Side-chain replacements in a minibinder against GrpE

The starting design was a 63-residue minibinder of two helices joined by a loop, modelled against a largely helical surface of GrpE from Veillonellaceae.

Target sequence: MSDKERISEEELKREVKQETKQDSKNHVGEINPEDLIKKLAETAEVIETMNAKLESASNQYARLQADFDNYRRRTKEEQARLSKTVTASIIKKFLPVLDNLDRALAHMSKDENAGPYLEGFQLMEKVFNKVMQEFGLVEIDAQGKPFDPYYHEALMEIQSDDVEEDTVAAVLQKGYMIGEEVLRPSKVQVAHK

Starting design: MKKLLEKLEELRVELKEAYKYLKKKGEKKGNDNEDNKSFYKDIFELFIEEIEFGKEVLKELMQ

Every residue numbered above 63 here belongs to the target. On the binder's first helix, L4, L8, L11 and L15 lay along a hydrophobic strip that included F94, M124, V127, F128 and F135, while K7, E14 and K25 formed salt bridges with E134, K130 and E119. The second helix set Y40 and I43 against F121, and F47 among F94, V97, L98, L101, M124 and F128. The loop end of the binder sat near Y117.

The structures and binding effects described here, however plausible, are only predictions. Each candidate was made from the best design so far, called the template, and compared with it.

The first candidate, K37M, scored above the starting design. Lysine at this position in the second helix had rested against the target's Y117, and methionine did the same. An uncharged, flexible side chain probably suits the aromatic ring better. Nearby, the binder's N33 came into contact with Y117 and Y40 lost touch with it. This candidate became the template.

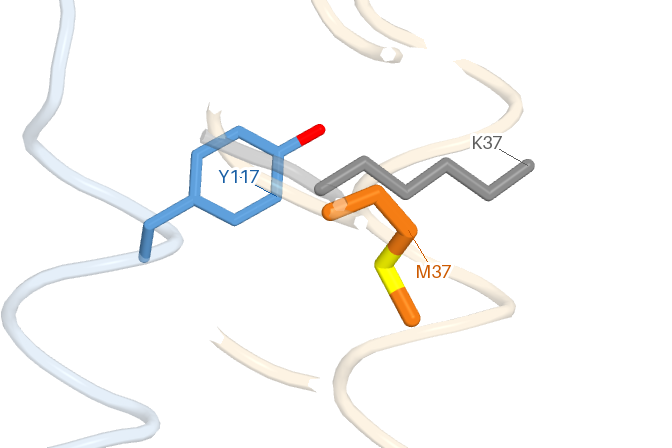
K37M beside the target's Y117, with the old side chain in gray, the new one in orange and target residues in blue. Throughout, dashed lines are the polar contacts of just the one model drawn; a bond that most other predictions lack is treated as absent in the text.

L8I+E14D+F39R was strongly disfavored by the calculation, which found no reliable placement for the binder. In the template, L8 had touched F94, E14 had touched V127, and F39 had lain against A104, M108 and F121. Arginine would bring a charge to that nonpolar patch, isoleucine would branch closer to the backbone, and aspartate would shorten the reach of position 14. Any of these could have contributed.

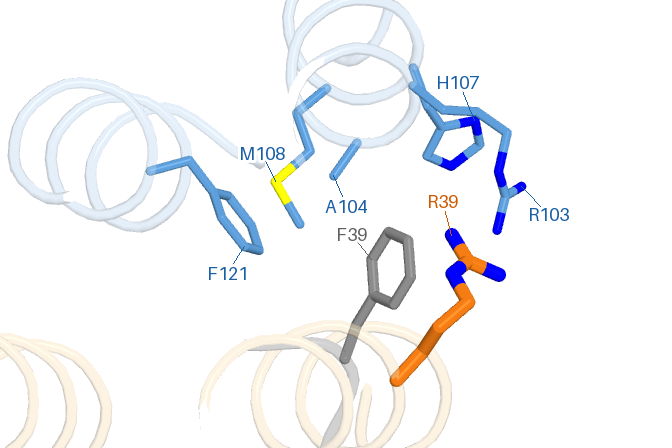
F39R, with the variant laid onto the earlier design's pose, near target residues R103, A104, H107, M108 and F121.

N36K+Y40F+E50V, all in the second helix, was expected to help binding. K36 kept the asparagine's contacts with M108 and Y117, reached A114 and formed a salt bridge with D111. F40 lay against G120, F121 and M124 as the tyrosine had, but without a hydroxyl to accommodate. V50 retained the contacts with K93 and F94 while removing a charge from beside the F94 ring, which the binder's L11 now also touched. Each change made chemical sense, though their shares of the gain were not separated. All three entered the template.

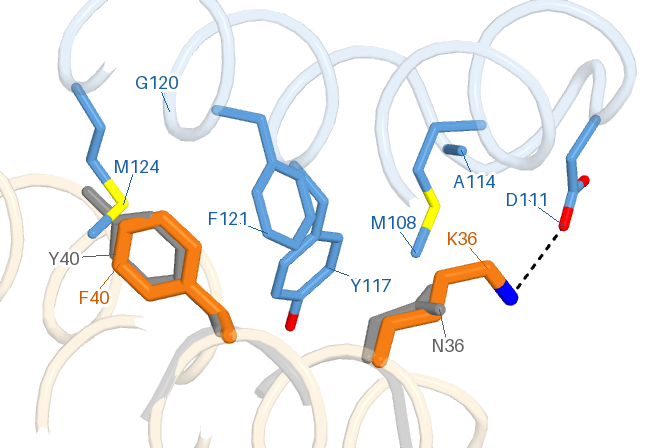
N36K and Y40F among target residues M108, D111, A114, Y117, G120, F121 and M124.

I43V scored below the template. Isoleucine in the second helix had packed against N100 and F121. Valine kept both and added L101, and the binder's K36 settled against D111, so the contacts alone did not explain the decline. The smaller side chain may have filled the space less completely. Isoleucine stayed.

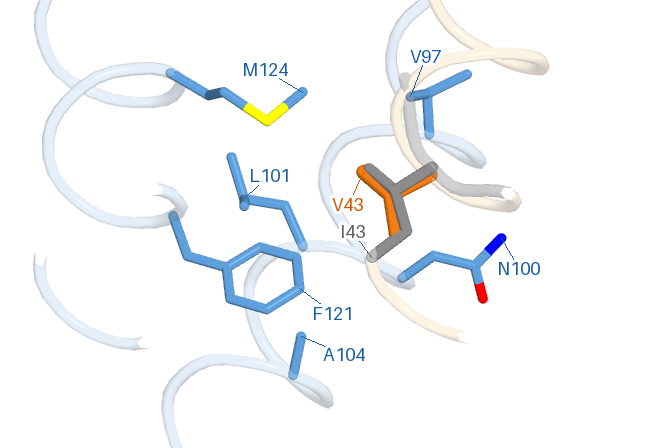
I43V with target residues V97, N100, L101, A104, F121 and M124.

The calculation strongly disfavored K7R+N31Y+I43V and gave it no dependable binding arrangement. K7 had lain against V131 and F135 while pairing with E134, and arginine would keep the charge in a bulkier group. N31, in the loop, had made no consistent contact with the target. I43V had already cost something alone, but the larger loss here suggested that at least one of the other replacements added to it.

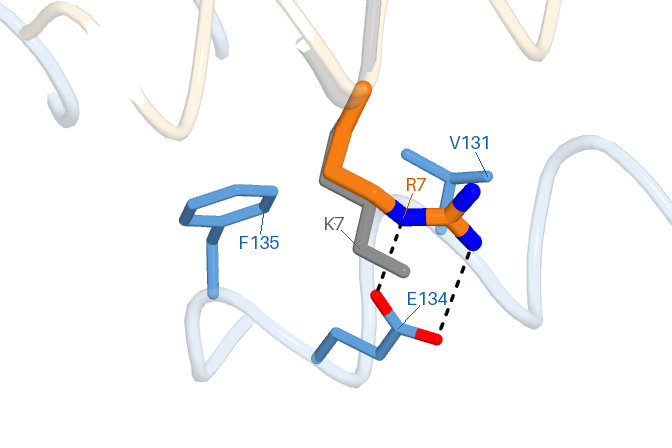
K7R near the target's V131, E134 and F135.

K3R scored about level with the template. Near the start of the first helix, lysine had touched E134 and F135 and formed a salt bridge with E134. Arginine preserved the bridge but left F135, while the binder's E10 picked up V131. Either positive side chain seemed adequate at this edge of the interface, and the template kept lysine.

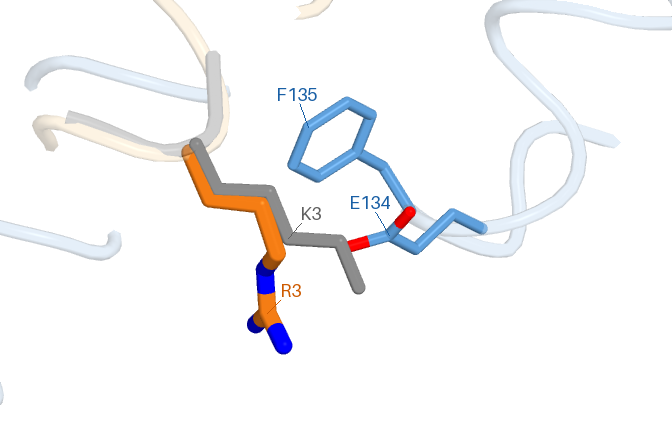
K3R next to the target's E134 and F135.

V57R was expected neither to help nor to hurt. Neither valine nor arginine at this position, late in the second helix, made a lasting contact with the target, and the only addition elsewhere was K36 resting against D111. A side chain outside the interface presumably had room for a charge and little to gain from it. The replacement was not kept.

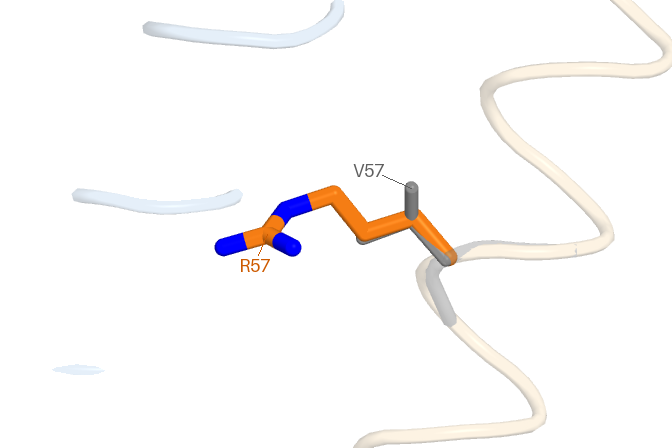
V57R, with no target residue close enough to be drawn.

M1Y+N33L+V50L fell far below the template, and its position on the target could not be modelled with confidence. M1 had touched S83 and V86 at the binder's tip, N33 in the loop had only grazed Y117, and V50 had sat against K93 and F94. Leucine might have crowded the site that valine occupied, although the longer glutamate had fitted there earlier. A ring at the tip or a hydrophobic residue in the loop could equally have been responsible.

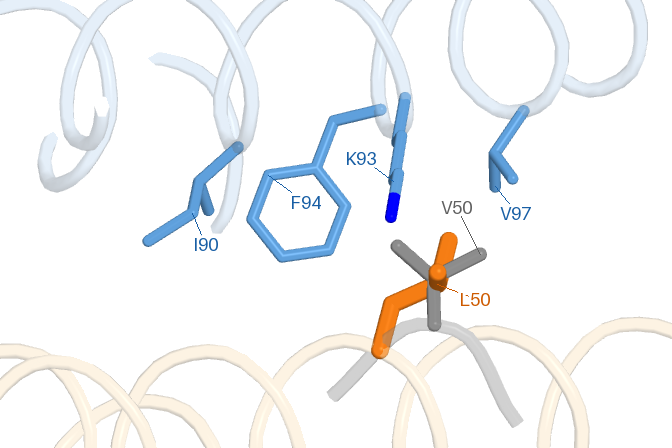
V50L with target residues I90, K93, F94 and V97.

L11A+D32E+L46I was expected to hurt badly, and no convincing complex emerged. L11 had reached from the first helix to F94, V127, F128 and V131, so alanine would probably leave a cavity in the middle of the hydrophobic interface. That was the most obvious suspect, but it was not tested alone. The other replacements lengthened D32, a loop residue that had just brushed N113, and changed the branching of L46, which had lain against V97.

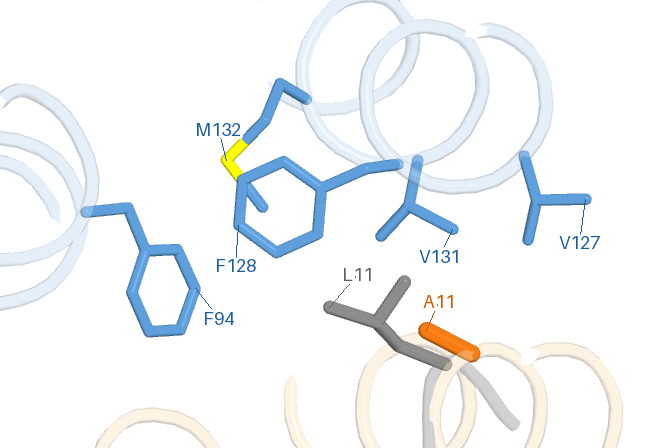
L11A facing the target's F94, V127, F128, V131 and M132.

N31Y by itself was heavily disfavored, leaving the binder without a reliable placement. Since the asparagine had no regular partner on the target, lost contacts could not account for this. Asparagine readily adopts backbone shapes that are awkward for most residues, so it may have supported the turn between the helices. The result also meant that N31Y could have sufficed to sink K7R+N31Y+I43V, leaving the effect of K7R unknown.

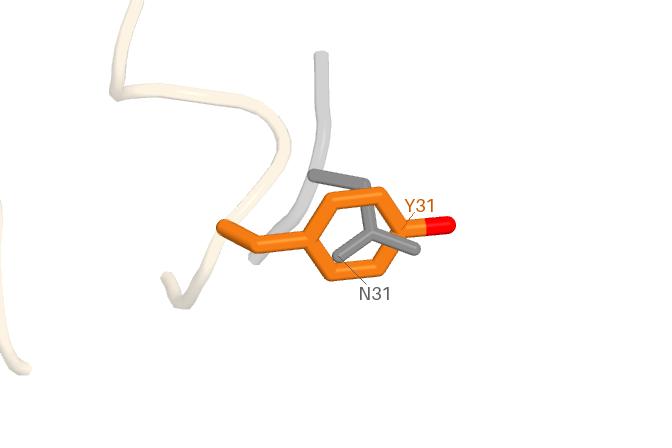
N31Y, with no target residue near enough to be shown.

A18F scored far below the template. Alanine in the first helix had fitted against L123, and phenylalanine touched both L123 and G120. Although the binder's I43 also gained L101, other interactions along the first helix disappeared: L11 left F94, L15 left V127, and K25 lost its salt bridge with E119. The ring probably wedged the helices apart where there was room only for a small side chain. Alanine was retained.

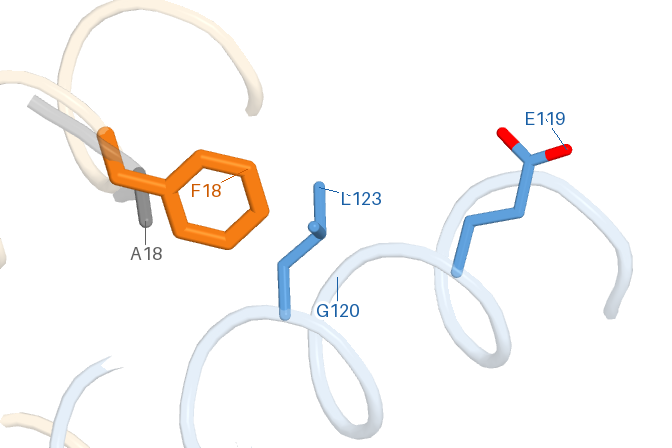
A18F against the target's E119, G120 and L123.

For K7E+E14M+D32E the calculation was again strongly unfavorable, with no trustworthy docked structure. K7E put a negative charge where lysine had paired with E134 and touched V131 and F135, making repulsion a plausible cause. E14M removed the charge from a residue that touched V127 and had bridged to K130 in the starting design. D32E, by N113, had now appeared in two poor candidates, so a disturbed loop was also possible.

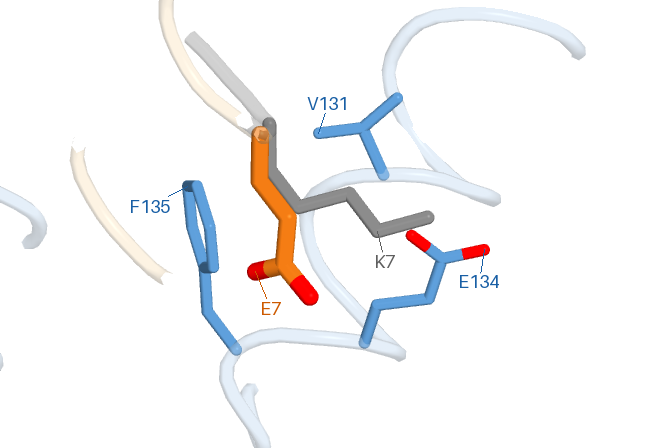
K7E beside target residues V131, E134 and F135.

L4F+G26I+F39M was favored by the calculation. F4 kept the leucine's contacts with T87, I90 and F135 and extended to I91 and M132, suggesting that this hollow had space to spare. At the far end of the first helix, glycine had hardly reached Y117, whereas I26 packed against it. M39 touched M108 and F121 as well as A104, the phenylalanine's only steady partner in the template. Elsewhere, the binder's N31 formed a backbone hydrogen bond with Y117, and I43 gained L101 and M124. Fuller nonpolar packing was a likely reason for the gain, though no single replacement could be credited. All three were carried forward.

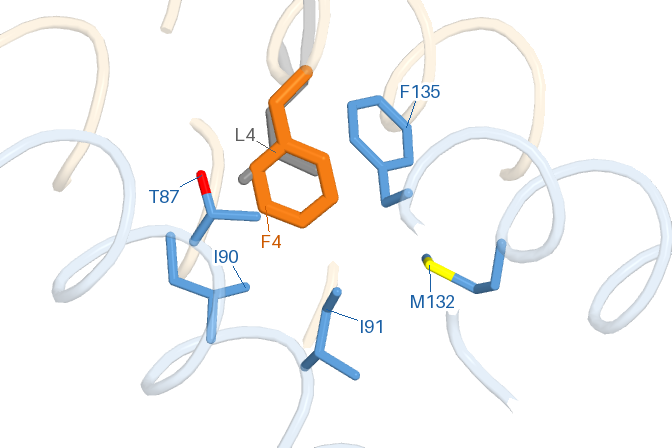
L4F among the target's T87, I90, I91, M132 and F135.

I26F+F40N+I43M scored far below this new template and yielded no credible binding geometry. F40 had covered G120, F121 and M124, a nonpolar surface poorly matched by a small, polar asparagine. Beside it, I43 had touched N100, L101, F121 and M124, and methionine would change the shape of that packing. F26 would put a larger ring where isoleucine had met Y117. Their separate effects remained unresolved.

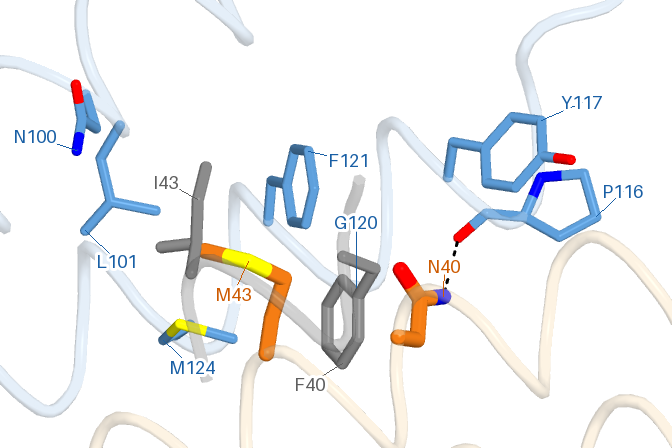
F40N and I43M with target residues N100, L101, P116, Y117, G120, F121 and M124.

K36N+F40M+L46A left the predicted binding about unchanged. N36 kept M108 and Y117 but gave up A114 and the salt bridge with D111. M40 held only F121, losing G120 and M124, while A46 still touched V97 as leucine had. On the first helix, K7 gained packing with E134, E14 left V127, and L22 traded P116 and Y117 for L123. The contacts did not explain why these losses cost so little, but they cautioned against treating the D111 bridge or a ring at position 40 as essential. The template stayed as it was.

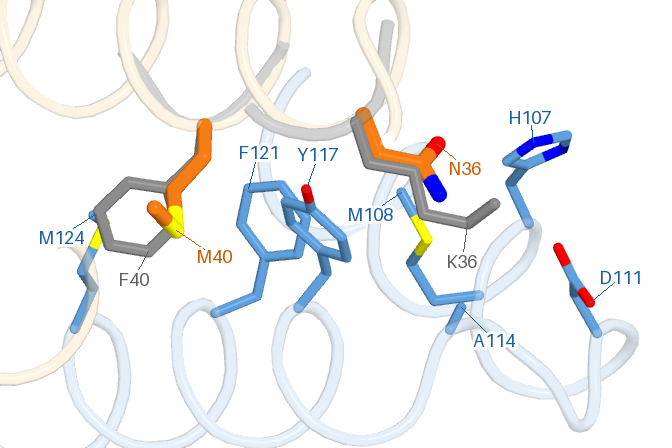
K36N and F40M near the target's H107, M108, D111, A114, Y117, F121 and M124.

The best design overall therefore carried L4F+G26I+N36K+K37M+F39M+Y40F+E50V. It had a confidently modelled interface and scored far above the starting design.

Final design: MKKFLEKLEELRVELKEAYKYLKKKIEKKGNDNEDKMSMFKDIFELFIEVIEFGKEVLKELMQ

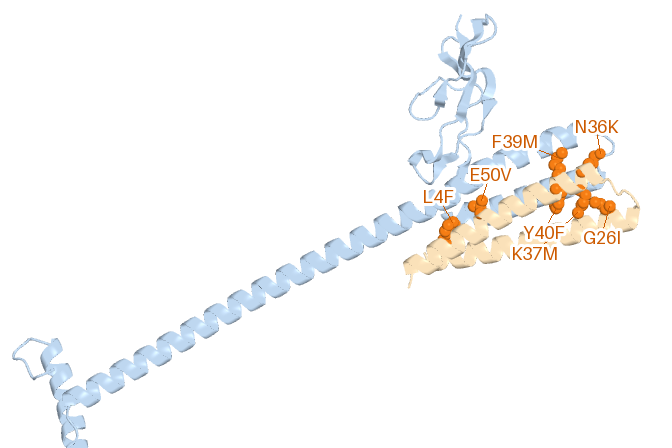
The whole final complex, with the target in pale blue, the binder in pale orange and side chains that differ from the start as orange spheres.

For this target, the predictions favor a continuous hydrophobic face built from both binder helices. L11 and F47, supported by L8, L15 and I51, covered the central surface around the target's F94, M124 and F128. The preferred design placed phenylalanine at position 4 toward I91 and M132, valine at 50 by F94, and nonpolar residues at 39, 40 and 43 around F121, with isoleucine favored over valine at 43. Near Y117, methionine was favored over lysine at 37, and isoleucine at 26 belonged to a favored combination. At the edges, the models paired positive residues at 3 and 7 with E134, E14 with K130, K25 with E119 and, less critically, K36 with D111.

The clearest things the predictions argue against are a bulky ring at position 18, opposite G120 and L123, and tyrosine in place of the loop's N31. Shrinking L11, putting charged or small polar residues at 39 or 40, and reversing the charge at 7 also look risky, although each was seen only alongside other replacements.